The binder covers a largely helical face of a DUF2218 domain-containing protein from Tessaracoccus, where arginines surround a patch of aromatic and aliphatic side chains. It is a nanobody, numbered sequentially along its chain. All structures here are computed, as is every judgment of whether a swap helps or hurts binding; nothing is measured.

Target sequence: MNLGDPNSLSSVASVTTERPGRYGKQLVSHMSRRWGGDWSADTESGWIQLGETGRAEITAETDTLVMQVFAPDAETITRLEGAVGRHLVRFGAKDELTVAWTRDDDIPGTQQRWDDPEPEHDREHRPGGPSVS

Starting nanobody: QVQLQESGGGLVQPGGSLRLSCAASGLTLSNVIISWYRQAPGKERELVATTLVDFGLAQYADSVKGRFTISRDNAKNTVSLQMNSLKPEDTAVYYCNLDKYVDLDSIEYWGQGTQVTVSS

Predicted complex (target, then binder):
């Protein structure tokens, strides 16, 4: 359901997990570092500014992490689904999380899975401060 | 070894344009946040623009909005900052910053910076 903005599209994903608060806090904390956002432990909920026009609202409920994204058009909402969903399934790979989005405009939402192919990854790269050039 | 290298700085007249580039070596630009910061003499480093590279999402400081545009060149593994309508207040060393998030870890990289001088 839209939040009263007649030009806003939204998409919702409900993710079953035994650790919704942990994942919610982690997701909001990481994605909001440069953009804007906040996580409240009191309400177990938070928000993320996603680019100029996008927004996510993240809520931990009993055994469920609820994620909602808002954008002004279909291309942007699809990008937000991808950004939020891919980050979550990366954080939750050991729990084999999957994310399936449900749009408010009858267009099928996207899906992200813990086992989706990922680009190059090198966990052994640990630079110890400012880069040398 | 991961390295970031900025280029494209220089001296330009007010109203002019410059295009900065940040080239990454040793990693693919995936699951990264790329940001441009600037620091004028005697001032604190400030955030100018940031992007979630994989998703084409960008945000700008109010002081540069409408004048600066961040973009990605996938073929060259670079992110660029197009700076139009430059003002003396834009004079600074500009730094590229990259945050890579992998699982629960984050790894941060900084370039050496490139000087931009806007002067008559």
């Amino acid at each position: 359901m839209n939040l009263g903005d007649p030009n806003s599209l939204s998409s919702v994903a409900s993710v079953t997990t035994e650790r919704p608060g942990r994942y919610g806090k982690q997701l909001v904390s990481h994605m909001s570092r440069r953009w804007g956002g906040d996580w409240s432990a009191d309400t177990e909920s938070g928000w993320i500014q996603l680019g100029e026009t996008g927004r996510a609202e993240i809520t931990a409920e009993t055994d469920t992490l609820v994620m909602q994204v808002f954008a002004p058009d279909a291309e942007t909402i699809t990008r937000l689904e991808g950004a939020v969903g891919r980050h979550l399934v990366r954080f939750g790979a050991k729990d084999e999380l999957t994310v399936a989005w449900t749009r408010d405009d009858d267009i099928p939402g996207t899906q992200q899975r813990w086992d989706d192919p990922e680009p190059e990854h090198d966990r052994e790269h640990r630079p110890g401060g400012p880069s040398v050039s | 070894q991961v390295q970031l290298q900025e280029s494209g700085g220089g001296l330009v007249q007010p109203g002019g344009s410059l295009r900065l580039s940040c080239a990454a070596s040793g990693l693919t630009l995936s699951n990264v946040i790329i940001s441009w910061y600037r620091q004028a003499p005697g001032k604190e480093r400030e955030l100018v623009a940031t992007t979630l590279v994989d998703f084409g999402l960008a945000q700008y400081a109010d002081s540069v909005k409408g004048r600066f545009t961040i973009s990605r060149d996938n073929a060259k593994n670079t992110v660029s900052l197009q700076m139009n309508s430059l003002k003396p207040e834009d004079t600074a060393v500009y730094y590229c910053n990259l945050d890579k998030y992998v699982d629960l870890d984050s790894i941060e990289y900084w370039g050496q910076g490139t000087q931009v001088t806007v002067s008559s």

The first round makes A58G in CDR2, where the binder's Ala58 only grazes target Trp35, Gly51 and Glu52. The predicted effect on binding is unfavorable. No reliable pose emerges, and such light contacts do not explain the loss, though glycine may loosen the backbone.

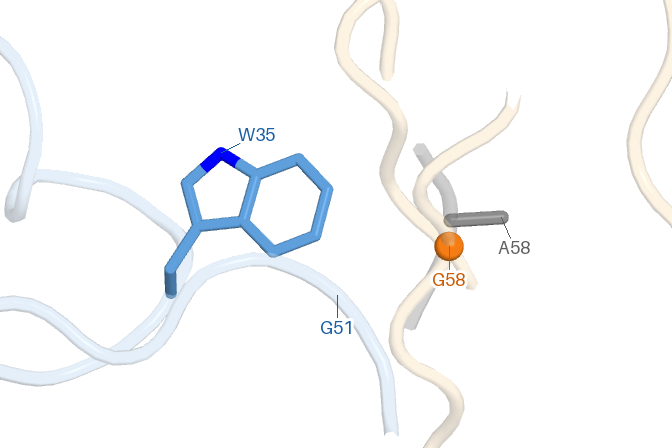
A58G, laid onto the earlier pose near target Trp35 and Gly51, with the old side chain gray, the new one orange and target residues blue. Here and below, any dashes link polar atoms that lie close in one sampled model; only those that persist from model to model count as bonds in the text.

D99P replaces a CDR3 aspartate that forms salt bridges with target Arg33 and Arg34. The swap is predicted to weaken binding, and the model cannot place the binder with confidence. Proline removes the charge and restricts the backbone, and either could be responsible.

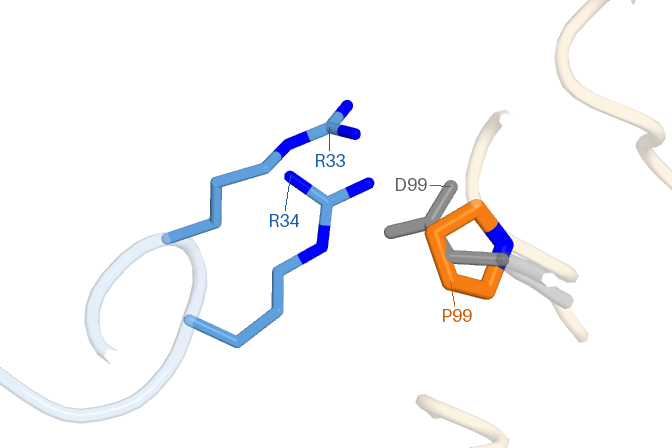
D99P, laid onto the earlier pose beside target Arg33 and Arg34.

Next comes L27I+S30G+T50G+F55M. In CDR1, Leu27 has no steady contact and Ser30 brushes target Pro119. In CDR2, Thr50 rests on target Arg34 and Trp35, and Phe55 lies against target Gly82, Ala83 and Arg86. The computed verdict is affinity-reducing, with the pose uncertain. Lost packing at 50 or 55 is plausible, but neither is isolated.

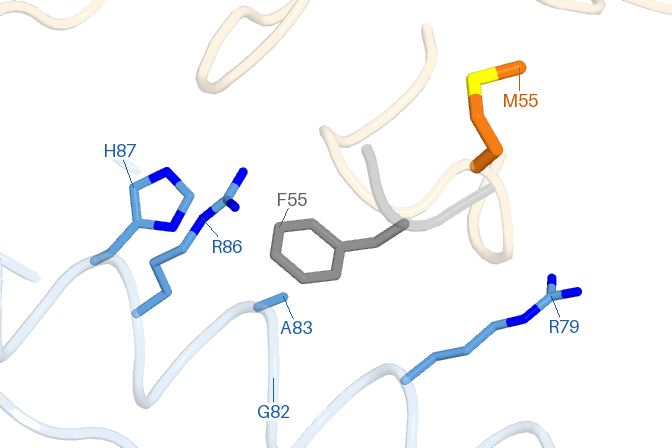
F55M, laid onto the earlier pose near target Gly82, Ala83 and Arg86.

S35H+D105E changes a CDR1 serine at the edge of target Arg34 and a CDR3 aspartate with no steady partner. Predicted affinity turns out about the same. The binder's His35 now leans on Arg34 while its Ile33 loses that contact, so the exchange may be even. Binder Glu105 just reaches target Gln26, and binder Asn31 adds packing on target Arg86.

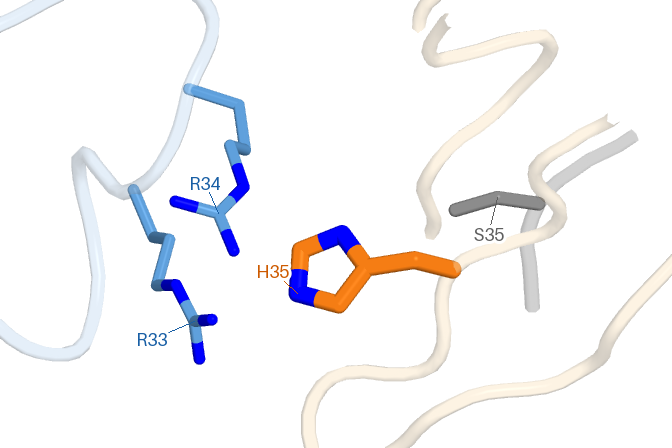
S35H beside target Arg33 and Arg34.

T50I+D103E+L104F+D105S revisits Thr50, on target Arg34 and Trp35, along with CDR3. There Asp103 skims target Arg90 and Phe91, Leu104 presses on target Gln26, and Asp105 has no lasting contact. Modeling suggests that the binder roughly retains its affinity. The pose shifts: Ile50 keeps the threonine's partners, Glu103 meets target Lys94, and Phe104 makes a backbone hydrogen bond to Gln26. These positions seem accommodating, but the starting design remains the current lead.

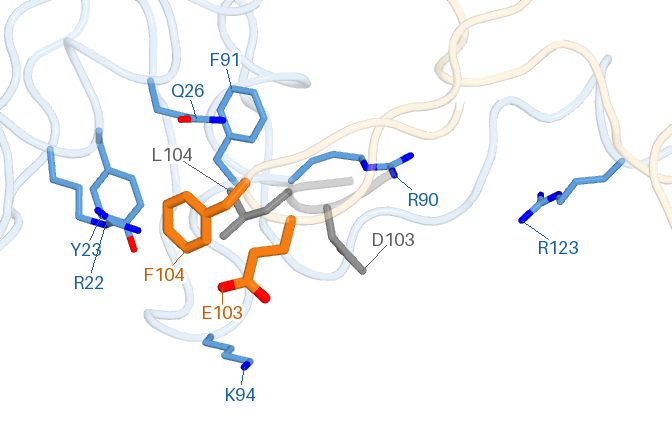
L104F and D103E near target Gln26, Arg90, Phe91 and Lys94.

F55W+Q59F+D99N+Y109R alters Phe55 on the target's Gly82–Arg86 stretch, Gln59 on target Trp35, Asp99 between target Arg33 and Arg34, and Tyr109, which has no steady contact. Against the current lead, the predicted effect is a reduction in binding, and no trustworthy pose results. Neutralizing Asp99 is one suspect and enlarging Phe55 another.

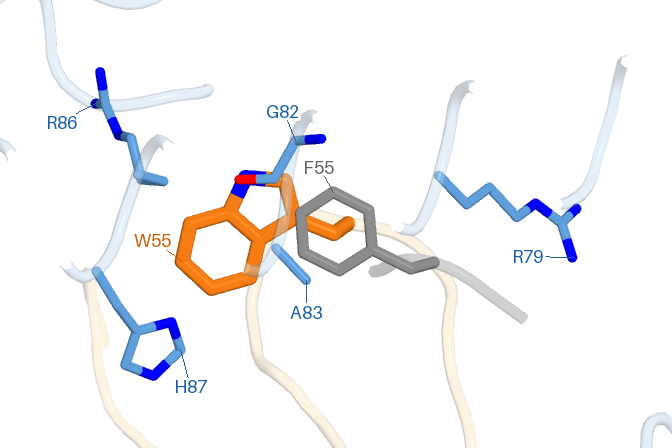
F55W near target Gly82, Ala83 and Arg86.

T50I+F55N changes the CDR2 residues lying on target Arg34 and Trp35 and on target Gly82, Ala83 and Arg86, respectively. The computed call is unfavorable, with the binder's placement unresolved. Since T50I was tolerated in other company, suspicion falls on Asn55, a small polar replacement for a broad nonpolar ring.

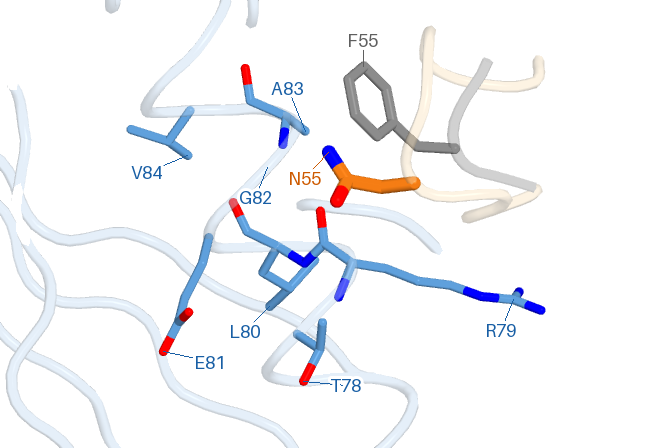
F55N, laid onto the earlier pose near target Arg79, Gly82 and Ala83.

F55L+D105F exchanges the same ring, on target Gly82, Ala83 and Arg86, together with the unpartnered Asp105. The pair weakens predicted binding and yields no dependable pose. Every replacement of Phe55 so far accompanies a loss, suggesting that its shape matters as well as its hydrophobicity, although it never changes alone.

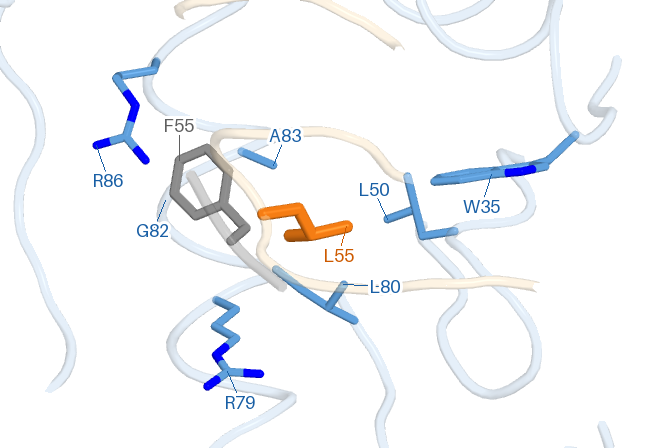
F55L near target Gly82, Ala83 and Arg86.

In S30L+L57V+L104I+S106K, the original Ser30 and Ser106 lightly touch target Pro119 and Arg33, respectively. Leu57 sits on target Trp35 and Leu80, and Leu104 on target Gln26. The set is modeled as affinity-reducing, and its pose is unsettled. Lys106 could be repelled by Arg33, or Val57 could fall short of its partners; the round cannot separate these.

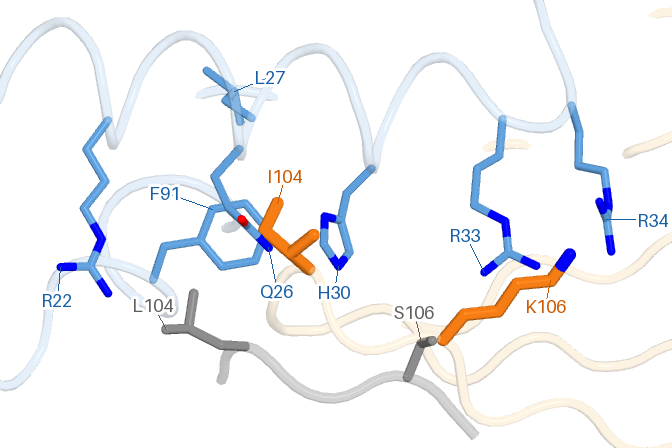
L104I and S106K, laid onto the earlier pose near target Gln26 and Arg33.

N31D changes a CDR1 asparagine that hydrogen-bonds to target Arg86 and lies against target Arg90. Predicted affinity turns out much higher, and this design becomes the current lead. Asp31 forms salt bridges with both arginines, so adding charge at nearly constant size is the likely cause. The pose also shifts. Binder Tyr101 gains packing on Arg90, binder Asp103 a backbone-to-backbone hydrogen bond with it, and binder Asp99 packing on target Arg34.

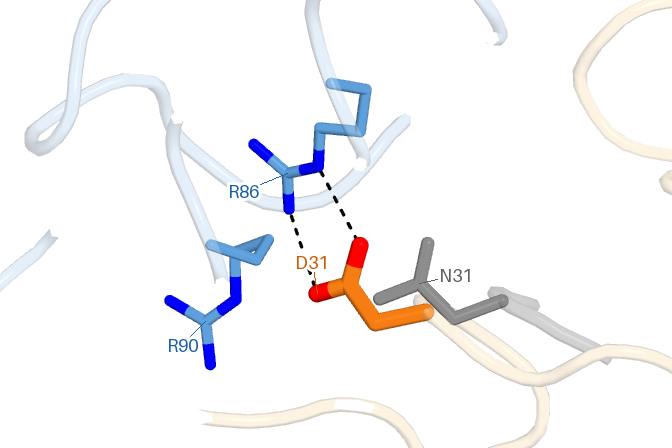
N31D beside target Arg86 and Arg90.

L52V+L57M+Y101F+D103G is made on that new lead. In CDR2, Leu52 contacts target Trp35 and His87, and Leu57 target Leu80. In CDR3, Tyr101 nestles among target His30, His87, Arg90 and Phe91, while Asp103 holds the backbone bond to Arg90. Modeling suggests a large loss of affinity, with no credible pose. A smaller residue at 52 or a more flexible backbone at 103 might contribute, but no single swap can be blamed.

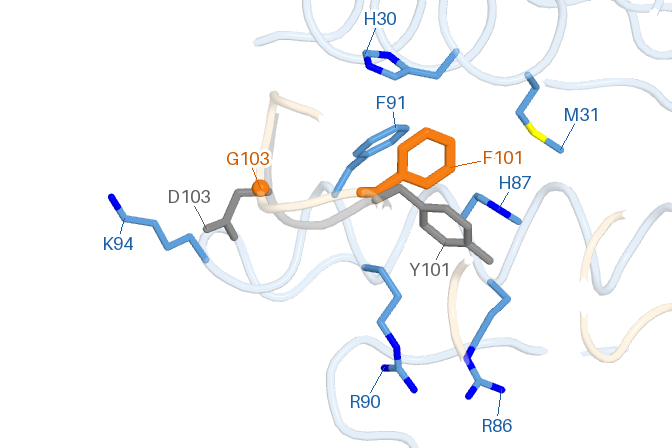
Y101F and D103G near target His30, His87, Arg90 and Phe91.

D99E lengthens the aspartate that now hydrogen-bonds to target His30 as well as pairing with target Arg33 and Arg34. Its predicted effect on binding, judged against the current lead, is a reduction. Glu99 keeps the salt bridges but loses His30. Binder Tyr101 also leaves target Arg90, and binder Ser106 loses a hydrogen bond to Arg33, despite a new salt bridge from binder Asp54 to target Arg86. Together with the proline and asparagine variants, this suggests that the site needs both negative charge and short reach.

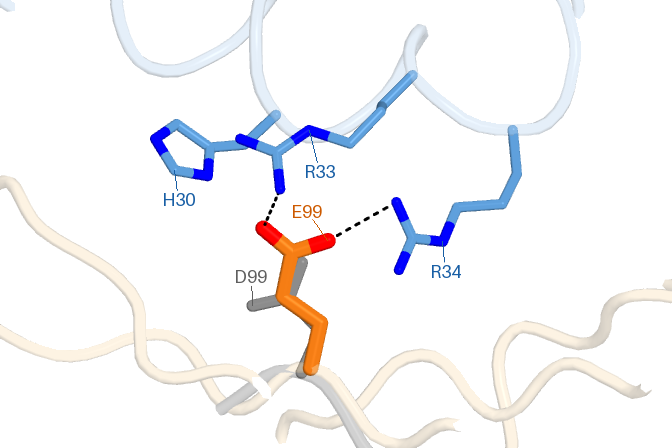
D99E beside target His30, Arg33 and Arg34.

V102I+D105G changes peripheral CDR3 residues: Val102 grazes target Arg90 and Phe91, and Asp105 target Gln26 and Phe91. The computed call is favorable, and both swaps join the current lead. The new residues touch just as lightly, so their own contacts do not explain the gain. Elsewhere, binder Ile33 settles on target Trp35 and binder Leu57 makes a backbone hydrogen bond to it, while binder Leu104 leaves target Tyr23 and Gln26. The loops may simply be seated differently.

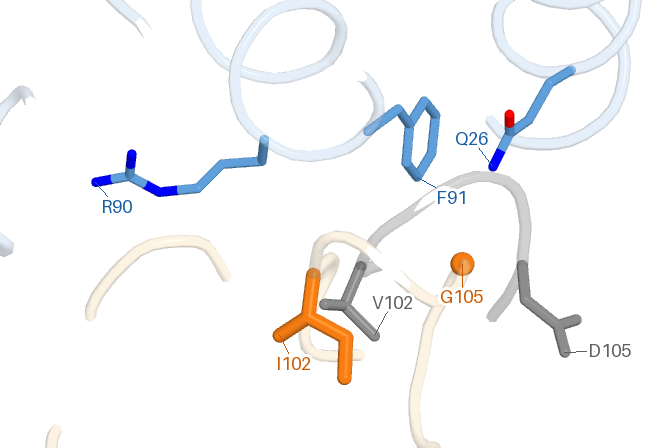
V102I and D105G near target Gln26, Arg90 and Phe91.

I33K replaces the CDR1 isoleucine now resting on target Trp35. It is predicted to weaken binding greatly, and no convincing pose is found. Lysine probably gives up compact nonpolar packing while bringing positive charge close to target Arg33 and Arg34.

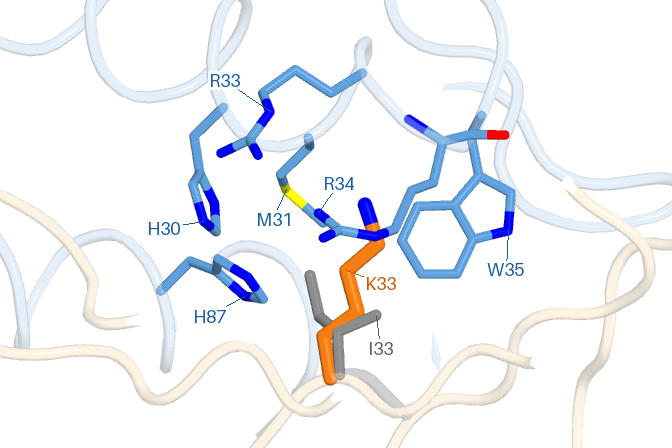
I33K, laid onto the earlier pose near target Arg33, Arg34 and Trp35.

L52I+L57I+Y101F+D103P returns to positions tried together earlier. Leu52 now contacts target Trp35 and Ala83, and Leu57 lies on target Arg79 and Leu80, with its backbone bonded to Trp35. Tyr101 sits among target His30, Arg86, His87, Arg90 and Phe91, and Asp103 keeps its backbone bond to Arg90. The computed verdict is affinity-enhancing, and the whole set is carried forward.

Ile52 keeps Ala83, Ile57 adds target Leu50, and Phe101 retains all the tyrosine's packing partners, so the hydroxyl appears dispensable. The backbone bonds at 57 and 103 disappear, as do the contacts of binder Ile33 with Trp35 and binder Thr28 with target Glu118. Y101F also belonged to the earlier set that fared badly, so the difference presumably lies at 52, 57 or 103, or in the changed lead. Isoleucines may fit better, or proline may stiffen CDR3, but neither is tested alone.

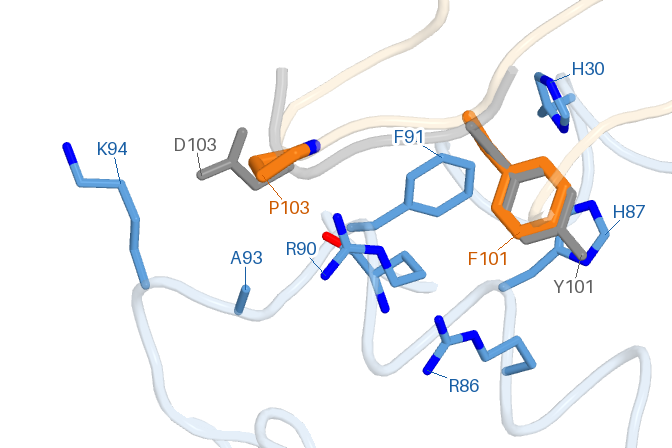
Y101F and D103P near target His30, His87, Arg90 and Phe91.

The best design overall carries N31D+L52I+L57I+Y101F+V102I+D103P+D105G. It is predicted to bind far better than the start, with a confidently modeled interface.

Its sequence: QVQLQESGGGLVQPGGSLRLSCAASGLTLSDVIISWYRQAPGKERELVATTIVDFGIAQYADSVKGRFTISRDNAKNTVSLQMNSLKPEDTAVYYCNLDKFIPLGSIEYWGQGTQVTVSS

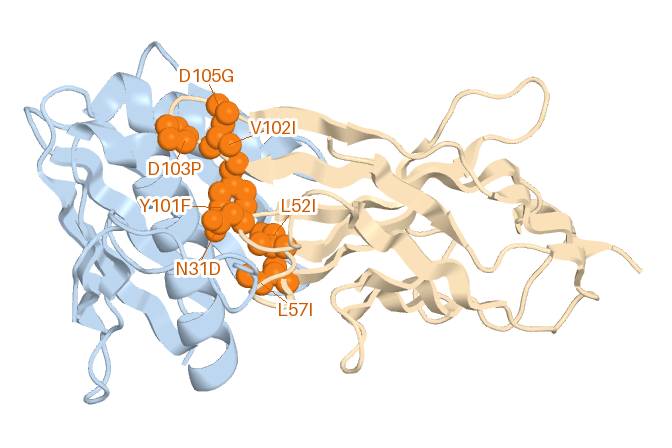
The final complex, with the target pale blue, the binder pale orange and the side chains that differ from the start as orange spheres.

The predictions favor short acidic side chains facing this target's arginines: binder Asp31 at target Arg86 and Arg90, and binder Asp99 at target His30, Arg33 and Arg34. Both positions are supported by single swaps. Binder Ser35, Asn97 and Glu108 add polar contacts to target Arg34, and binder Tyr60 and Lys65 hold target Glu52.

Between these anchors, the models favor nonpolar packing. Binder Ile33 belongs by target Arg34 and Trp35. With less certainty, because they change only in groups, the binder does best with Phe55 over target Gly82, Ala83 and Arg86, isoleucines at 52 and 57, and an aromatic ring at 101 against target His30, His87 and Phe91. Binder positions 102 to 105 allow more variety. The predictions argue against lysine at 33, lengthening or neutralizing Asp99, glycine at 58 and, more tentatively, replacing Phe55.